Client: My target is 3-dehydroquinate dehydratase from Fibrobacter: MPTDSQKYLVGLVSPETLTAAESEELHPARIDFESCDILEIRYDFFDESEWQGLSARIRKLVPKAIQLGTIRLKRDGGTFPDARAIERLGLFEQILNASDVPEWLDLERDCLHDYDKLRELAAPKGVKILISEHNFTRIPTDLELKNYLTDVKRVKADGIKIAAMSNSDDDCSRLYKFAKRAKGFKFIAAFGMGETGKISRIWSLKEGANLTYGSIGKAAAPGQIDVALMRKAIDRLENTTSQIELSSFLNIF

The starting binder is a nanobody: EVQLVESGGGVVQPGGSLRLSCAASGFTIDDYFMYWYRQAAGIERELIASITIGDSTDYVDSVKGRFTISRDNSENTMYLQMNSLRAEDTGLYYCASMKFFGGSAEDADMYWGQGTLVTVSS

Backbone model:
């Protein structure tokens, strides 16, 4: 039977870009939000007093976008203190008790011990769970990636994400292999960070992934691609036949 | 503006030791992931050691047990202690740091130093 081949582009919502997009319909941030299939609410960027209202604010602005809610720990590249990690179940419960809630929540792999309790809170609202892992040093070995996949399959999570620092032109191939092995998850993201990982944000979508992440606002880092350019690349991807061709389109050399 | 400056390279005999320094300016290193890379002639630059924001360290197998990454937040400086040096450790050593834009791992940027040369020869 044919499988849905839709590819999903995630863009991150920050306080600055949200406020800008709300105040001016033609602001570039508004256009960037509309380029995304999924908007990630990084709760760690906002005051906790705002959290329960954020889903509704974003829904008003971009009613068709899927929402992904994330309280990102500092050790995984966010701003939420690692010492407060134990509080996140209670904070997710508060988020889920709002009148408008994200369709998805992100839970880091090293917090998988909380998965069953989070699912109990999320399932009555139809909210799905994405398990995420970051490696800020290297692309994990094939064995490490297989172990990650096994852990996430064991808890029966709805989606899986790995973002890892690429250090060579060839090391993202391990992420592509991982994405193929992850078949069956609703969302699969597997891409390299850094300059040599840049092309993998798009090419992974040819190699088994269906979820990727771009920057909103001006791209500030060598390994990033802004969401508007990523949308164009994704729209052309069926007719893109090589990484060299994709690299030329993204102006990566 | 972010700047990384390596020092401490030089010529050393096999079995010897060196300590590399990476002085940072424009940011405080305790909020960043920090890295050492090396590049031998004609080969791609390779990661050899990393230290996380929480001071966890990681190493490639070829240097495990011989090299130690550390940092001194009061001097805003990262170090690489290299012991039991071998000829194959010869190369240009770079420090690097990862800056997070808006606190997102997906939007991280890497900054590089200019490198310091290590030559291991008799």
């Amino acid at each position: 039977m044919p499988t849905d081949s839709q590819k999903y582009l995630v863009g991150l919502v920050s306080p600055e870009t949200l406020t800008a997009a709300e105040s001016e319909e033609l602001h570039p941030a508004r256009i960037d939000f509309e380029s995304c299939d999924i908007l990630e609410i990084r709760y760690d960027f906002f005051d906790e007093s705002e959290w329960q209202g954020l889903s509704a604010r974003i829904r008003k602005l971009v009613p068709k976008a899927i929402q992904l809610g994330t309280i990102r720990l500092k050790r995984d590249g966010g701003t939420f203190p690692d010492a407060r990690a134990i509080e996140r179940l209670g904070l997710f419960e508060q988020i889920l008790n709002a009148s408008d809630v994200p369709e998805w929540l992100d839970l880091e792999r090293d917090c998988l011990h909380d998965y069953d309790k989070l699912r109990e809170l999320a399932a009555p609202k139809g909210v799905k769970i994405l398990i995420s892992e970051h490696n800020f040093t290297r692309i994990p070995t094939d064995l490490e990636l297989k172990n990650y996949l096994t852990d996430v399959k064991r808890v029966k999570a709805d989606g899986i994400k790995i973002a890892a620092m690429s250090n060579s032109d060839d090391d993202c191939s391990r992420l592509y292999k991982f994405a193929k092995r992850a078949k069956g998850f609703k969302f699969i993201a597997a891409f390299g960070m850094g300059e040599t990982g840049k092309i993998s944000r798009i090419w992974s979508l040819k190699e088994g992934a269906n979820l990727t992440y771009g920057s909103i606002g001006k791209a500030a880092a060598p390994g990033q691609i802004d969401v508007a350019l990523m949308r164009k690349a994704i729209d052309r991807l069926e007719n893109t036949t090589s990484q060299i061709e994709l690299s030329s389109f993204l102006n990566i050399f | 503006e972010v700047q990384l400056v390596e020092s401490g390279g030089g010529v050393v005999q096999p079995g010897g030791s060196l300590r590399l320094s990476c002085a940072a300016s424009g940011f405080t290193i305790d909020d960043y992931f920090m890295y050492w890379y090396r590049q031998a002639a004609g080969i791609e630059r390779e990661l050899i050691a990393s230290i996380t924001i929480g001071d966890s360290t990681d190493y490639v197998d070829s240097v495990k047990g011989r090299f130690t990454i550390s940092r001194d937040n009061s001097e805003n400086t990262m170090y690489l202690q290299m012991n039991s040096l071998r000829a194959e450790d010869t190369g240009l050593y770079y420090c690097a740091s990862m800056k997070f834009f808006g606190g997102s791992a997906e939007d991280a940027d890497m900054y590089w130093g200019q490198g310091t040369l290590v030559t291991v020869s008799s």

Where does it sit?

Consultant: Its CDR3 reaches into a pocket lined by the target's His134, Lys161, Phe191 and Tyr213, while CDR1 and CDR2 meet the target loop carrying Phe136, Thr137 and Arg138. Numbering is sequential along each chain, without an antibody scheme. Nothing here is measured in a lab: structures and outcomes are all computed predictions.

Client: What does S104N+A105P do in CDR3?

Consultant: Both original residues form backbone hydrogen bonds with the target's Gly77. Ser104 also bonds to target Arg42, and Ala105 rests against target His134 and Phe136. The design ranks worse and is dropped. It has no reliable pose, so neither swap can be singled out.

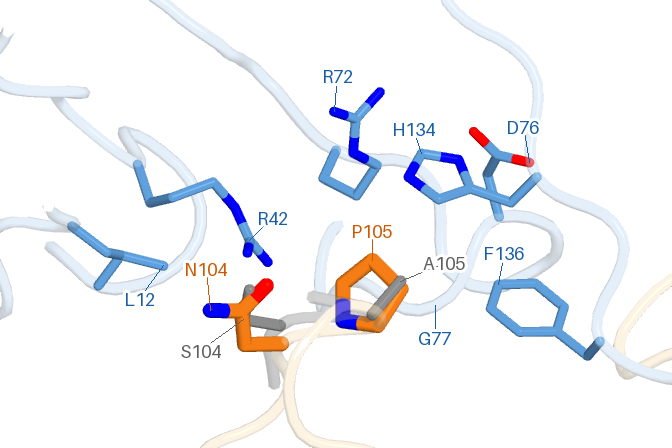
S104N+A105P near target Arg42, Gly77 and His134, with old side chains gray, new ones orange and target residues blue. Each close-up shows one of several predicted models, with close polar atoms joined by dashes; the text counts only contacts that most of the models share.

Client: And A105P in different company, as T52L+F101I+A105P?

Consultant: Thr52 in CDR2 has no steady contact, Phe101 in CDR3 lies against target Ala221, and Ala105 sits as before. This ranks better, becoming the best design so far. Leu52 grazes target Thr137, Ile101 meets target Ala220 and Gln224, and Pro105 packs against target Gly77, His134 and Phe136. Improved packing may outweigh the lost backbone bond at 105 and Ser104's lost bond to target Arg42, but no swap is isolated.

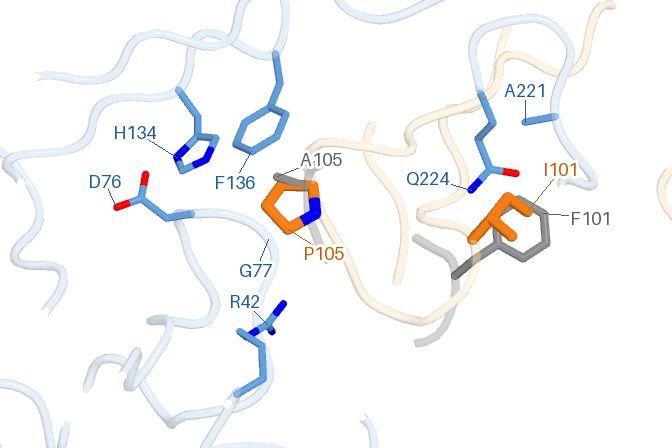
F101I+A105P with target Gly77, Phe136, Ala221 and Gln224.

Client: From there, what about P105Y+D107T?

Consultant: Pro105 has that packing, and Asp107 hydrogen-bonds to target Gln224. The ranking is about level, so neither swap is kept. Tyr105 bonds to target His134 and Lys161, while Thr107 touches target Ser215 instead. Gains and losses may cancel.

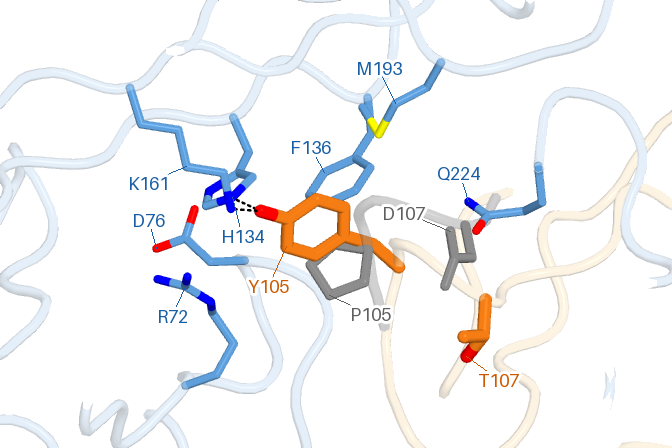
P105Y+D107T with target His134, Lys161 and Gln224.

Client: How does A108F fare?

Consultant: Ala108 in CDR3 touches target Met193. With phenylalanine the design ranks better, and the swap carries forward. The ring spans target Met165, Met193 and Gly194, although the binder's Asp109 leaves target Ala221. Flexible, nonpolar methionines suit an aromatic ring, which probably fills space that alanine leaves empty.

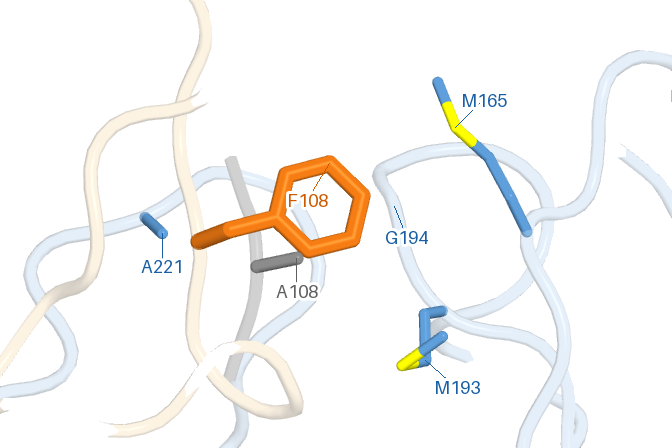
A108F beside target Met165, Met193 and Gly194.

Client: What happens with S104I+E106R?

Consultant: Ser104 now only brushes the target. Glu106 forms a salt bridge with target Lys161 and hydrogen-bonds to target His134 and, through its backbone, Arg201. The pair ranks worse and is set aside. The pose shifts, with Ile104 against target Phe45 and the Arg106 backbone bonding to target Gln224. A positive charge probably suits the lysine's pocket poorly, though Ile104 may contribute.

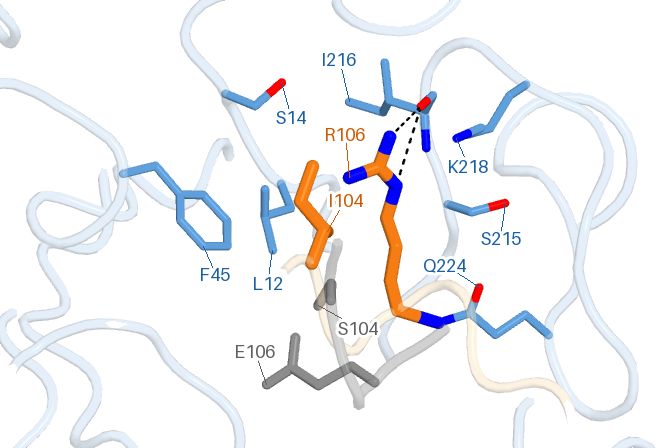
S104I+E106R near target Phe45 and Gln224, with the old binder laid onto the new pose.

Client: And D107A alone?

Consultant: In the best design so far, Asp107 simply leans on target Gln224. The ranking hardly moves, and aspartate stays. Alanine makes the same contact, suggesting that the charge matters little here.

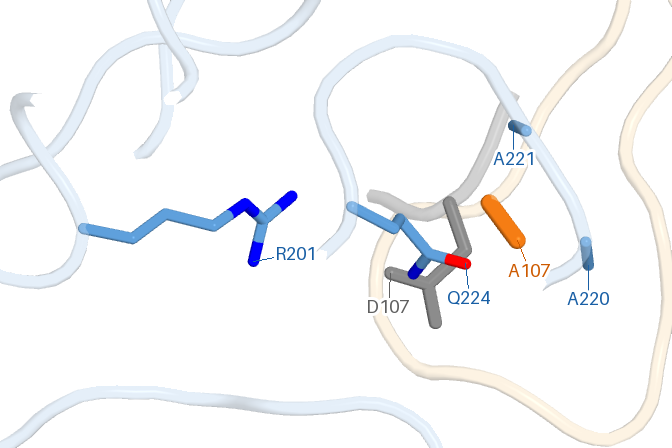
D107A with target Arg201, Ala221 and Gln224.

Client: What about F33N+P105Q?

Consultant: Phe33 in CDR1 and Pro105 both lie against target Phe136, with the proline also touching target Gly77. This design ranks better, so both swaps are kept. Asn33 only skims Phe136, Gln105 hydrogen-bonds to target His134, and Glu106 gains contact with target Ala163. CDR3 may be settling more comfortably into the pocket.

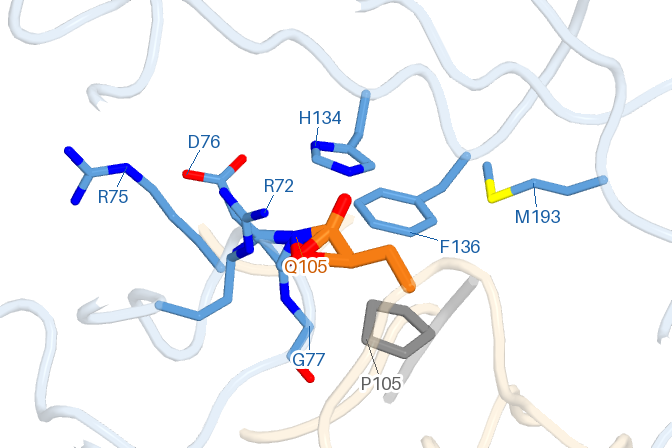
P105Q with target Gly77, His134 and Phe136.

Client: Suppose N33F puts the ring back while Gln105 stays?

Consultant: That replaces Asn33's faint contact with target Phe136, and the result ranks worse. Phe33 packs there again, but Glu106 loses target Ala163. Asparagine is therefore preferred in this setting and remains, perhaps because the ring alters how CDR3 sits.

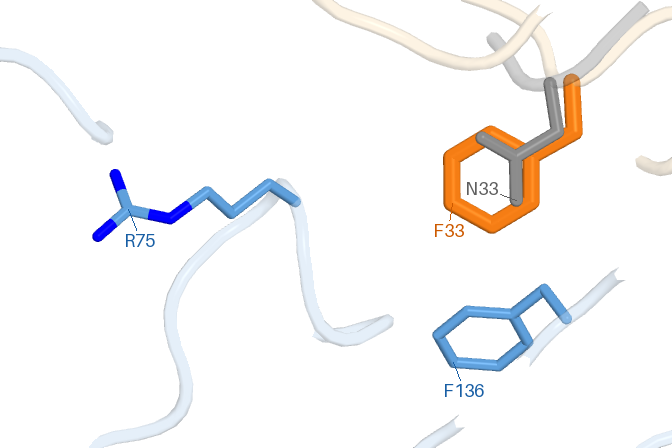
N33F beside target Arg75 and Phe136.

Client: And combined, as N33F+D55G?

Consultant: Asn33 has that same light touch, and Asp55 in CDR2 has no stable partner. This too ranks worse than the best design so far. Phe33 meets target Arg75 and Phe136, Gly55 finds no partner, and Glu106 again loses target Ala163. The ring is the likely cause, and glycine does not rescue it.

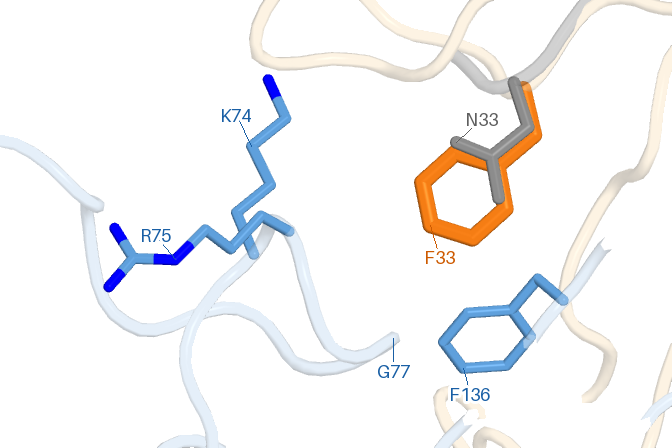
N33F with target Lys74, Arg75 and Phe136.

Client: What does S50D do?

Consultant: Ser50 in CDR2 sits against target Thr137 and hydrogen-bonds to it. Aspartate ranks far worse and is discarded. No dependable pose emerges, but a larger, charged group plausibly cannot fit where the small hydroxyl does.

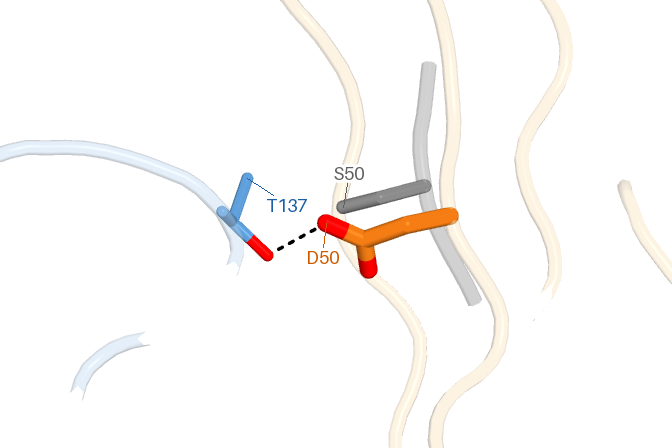
S50D beside target Thr137.

Client: How about Y35S in CDR1?

Consultant: Tyr35 hydrogen-bonds to the backbone of target Phe136. The design ranks far worse, so tyrosine stays. Ser35 makes no lasting contact, and Ser50 loses its bond to target Thr137, although the binder's Leu52 and Asp58 gain contacts there. Serine keeps a hydroxyl but presumably lacks the reach.

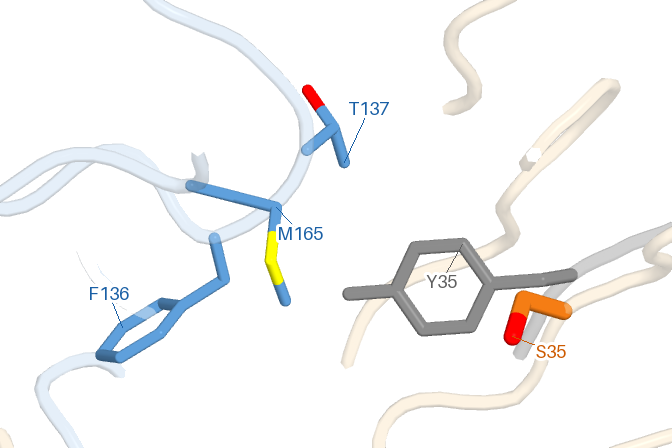
Y35S with target Phe136, Thr137 and Met165.

Client: And D31Q+Y35W+F100R?

Consultant: Asp31 in CDR1 forms a salt bridge with target Lys74, Tyr35 makes that backbone bond, and Phe100 in CDR3 covers target Gly77 and Phe136. Together the swaps rank far worse, and none is kept. The pose is too uncertain to read. Losing the tyrosine's bond would fit the Y35S result, but any of the three could be responsible.

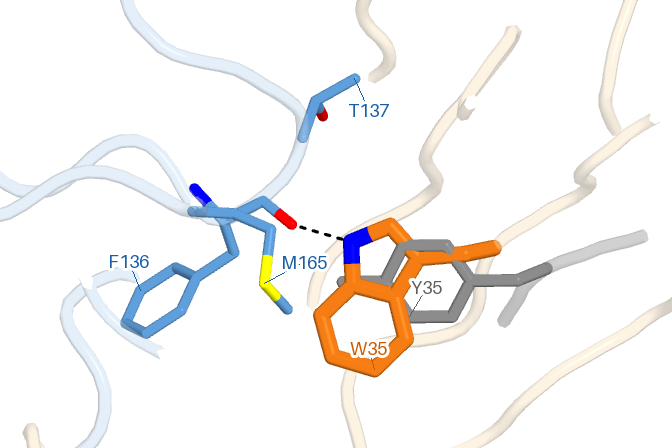
Y35W with target Phe136, Thr137 and Met165.

Client: What comes of K99Y+S104N?

Consultant: Lys99 in CDR3 has no steady target contact, and Ser104 brushes target Leu12, Arg42, Phe45 and Gly77. The pair ranks better, giving a new best design so far. Tyr99 also lacks a partner, and Asn104 just grazes target Leu12 and Gln224, so the contacts don't explain the gain. Like A105P, S104N appears in both a worse design and a better one, so a combination says little about its members.

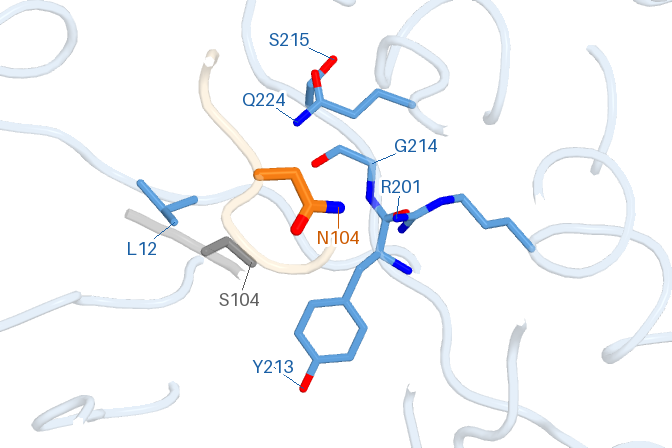
S104N near target Leu12 and Gln224, with the old binder laid onto the new pose.

Client: What about F100H+N104Y?

Consultant: Phe100 rests on target Gly77 and Phe136, and Asn104 has only those glancing contacts. This one ranks worse and is not kept. His100 retains the same partners, while Tyr104 bonds to the backbone of target Leu12 and packs against target Gly214 and Ser215. Histidine may be too polar a partner for Phe136, or tyrosine too bulky despite its added contacts.

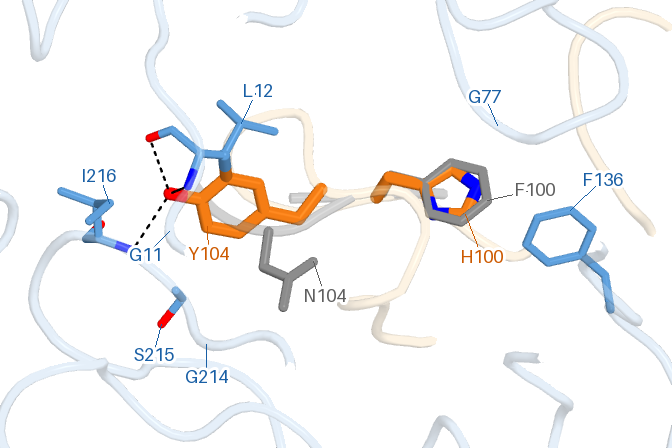
F100H+N104Y with target Leu12, Gly77, Phe136 and Ser215.

Client: And Q105N+E106P+F108I?

Consultant: By now Gln105 only skims target Leu12, Arg42 and Gly77. Glu106 holds target His134, Lys161 and Arg201 while lying against Phe191 and Tyr213, and Phe108 covers the target's methionine patch. The design ranks far worse, with no trustworthy pose. Proline removes the charge that pairs with Lys161 and isoleucine removes the ring, both plausible costs that cannot be separated here.

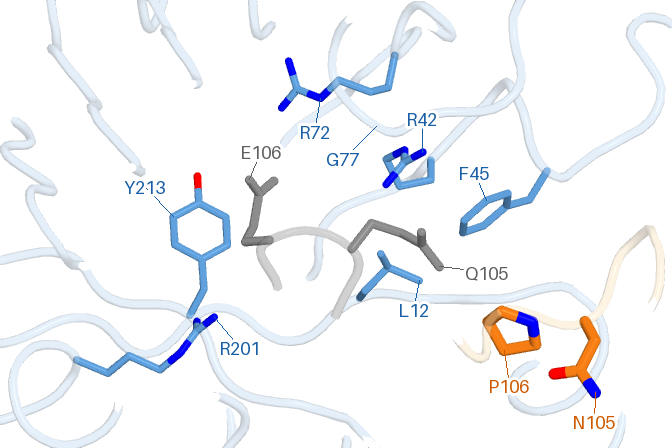
Q105N+E106P near target Arg42, Arg201 and Tyr213, with the variant laid onto the earlier design's pose.

Client: Which design is best overall?

Consultant: The one carrying F33N+T52L+K99Y+F101I+S104N+A105Q+A108F. It ranks far better than the start, and its predicted interface is moderately confident. Its sequence is: EVQLVESGGGVVQPGGSLRLSCAASGFTIDDYNMYWYRQAAGIERELIASILIGDSTDYVDSVKGRFTISRDNSENTMYLQMNSLRAEDTGLYYCASMYFIGGNQEDFDMYWGQGTLVTVSS

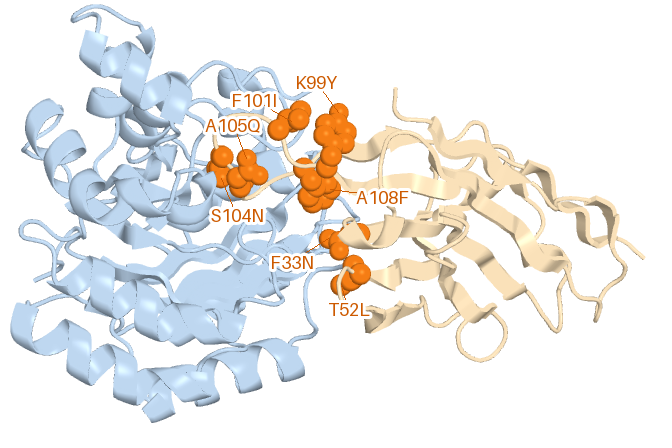
The whole final complex, with the target pale blue, the binder pale orange and side chains that differ from the start as orange spheres.

Client: So what does this target want from a binder?

Consultant: Along the target loop from Phe136 to Arg138, the predictions favor a long-reaching hydrogen-bond donor, Tyr35, and a small hydroxyl, Ser50. They also favor an aromatic Phe108 against target Met165 and Met193, and asparagine over phenylalanine at binder position 33. Single swaps support each of these.

Combined swaps suggest keeping acidic Glu106 for target Lys161 and His134, and nonpolar Phe100 for target Phe136. The binder's Asp58 pairs with target Arg138, though its importance is untested, and binder position 107 tolerates alanine.

The predictions argue against aspartate at binder position 50, a short side chain at 35 and, less certainly, arginine or proline at 106. Extra contacts alone are a poor guide, since the designs with tyrosine at 104 or 105 add them without ranking better.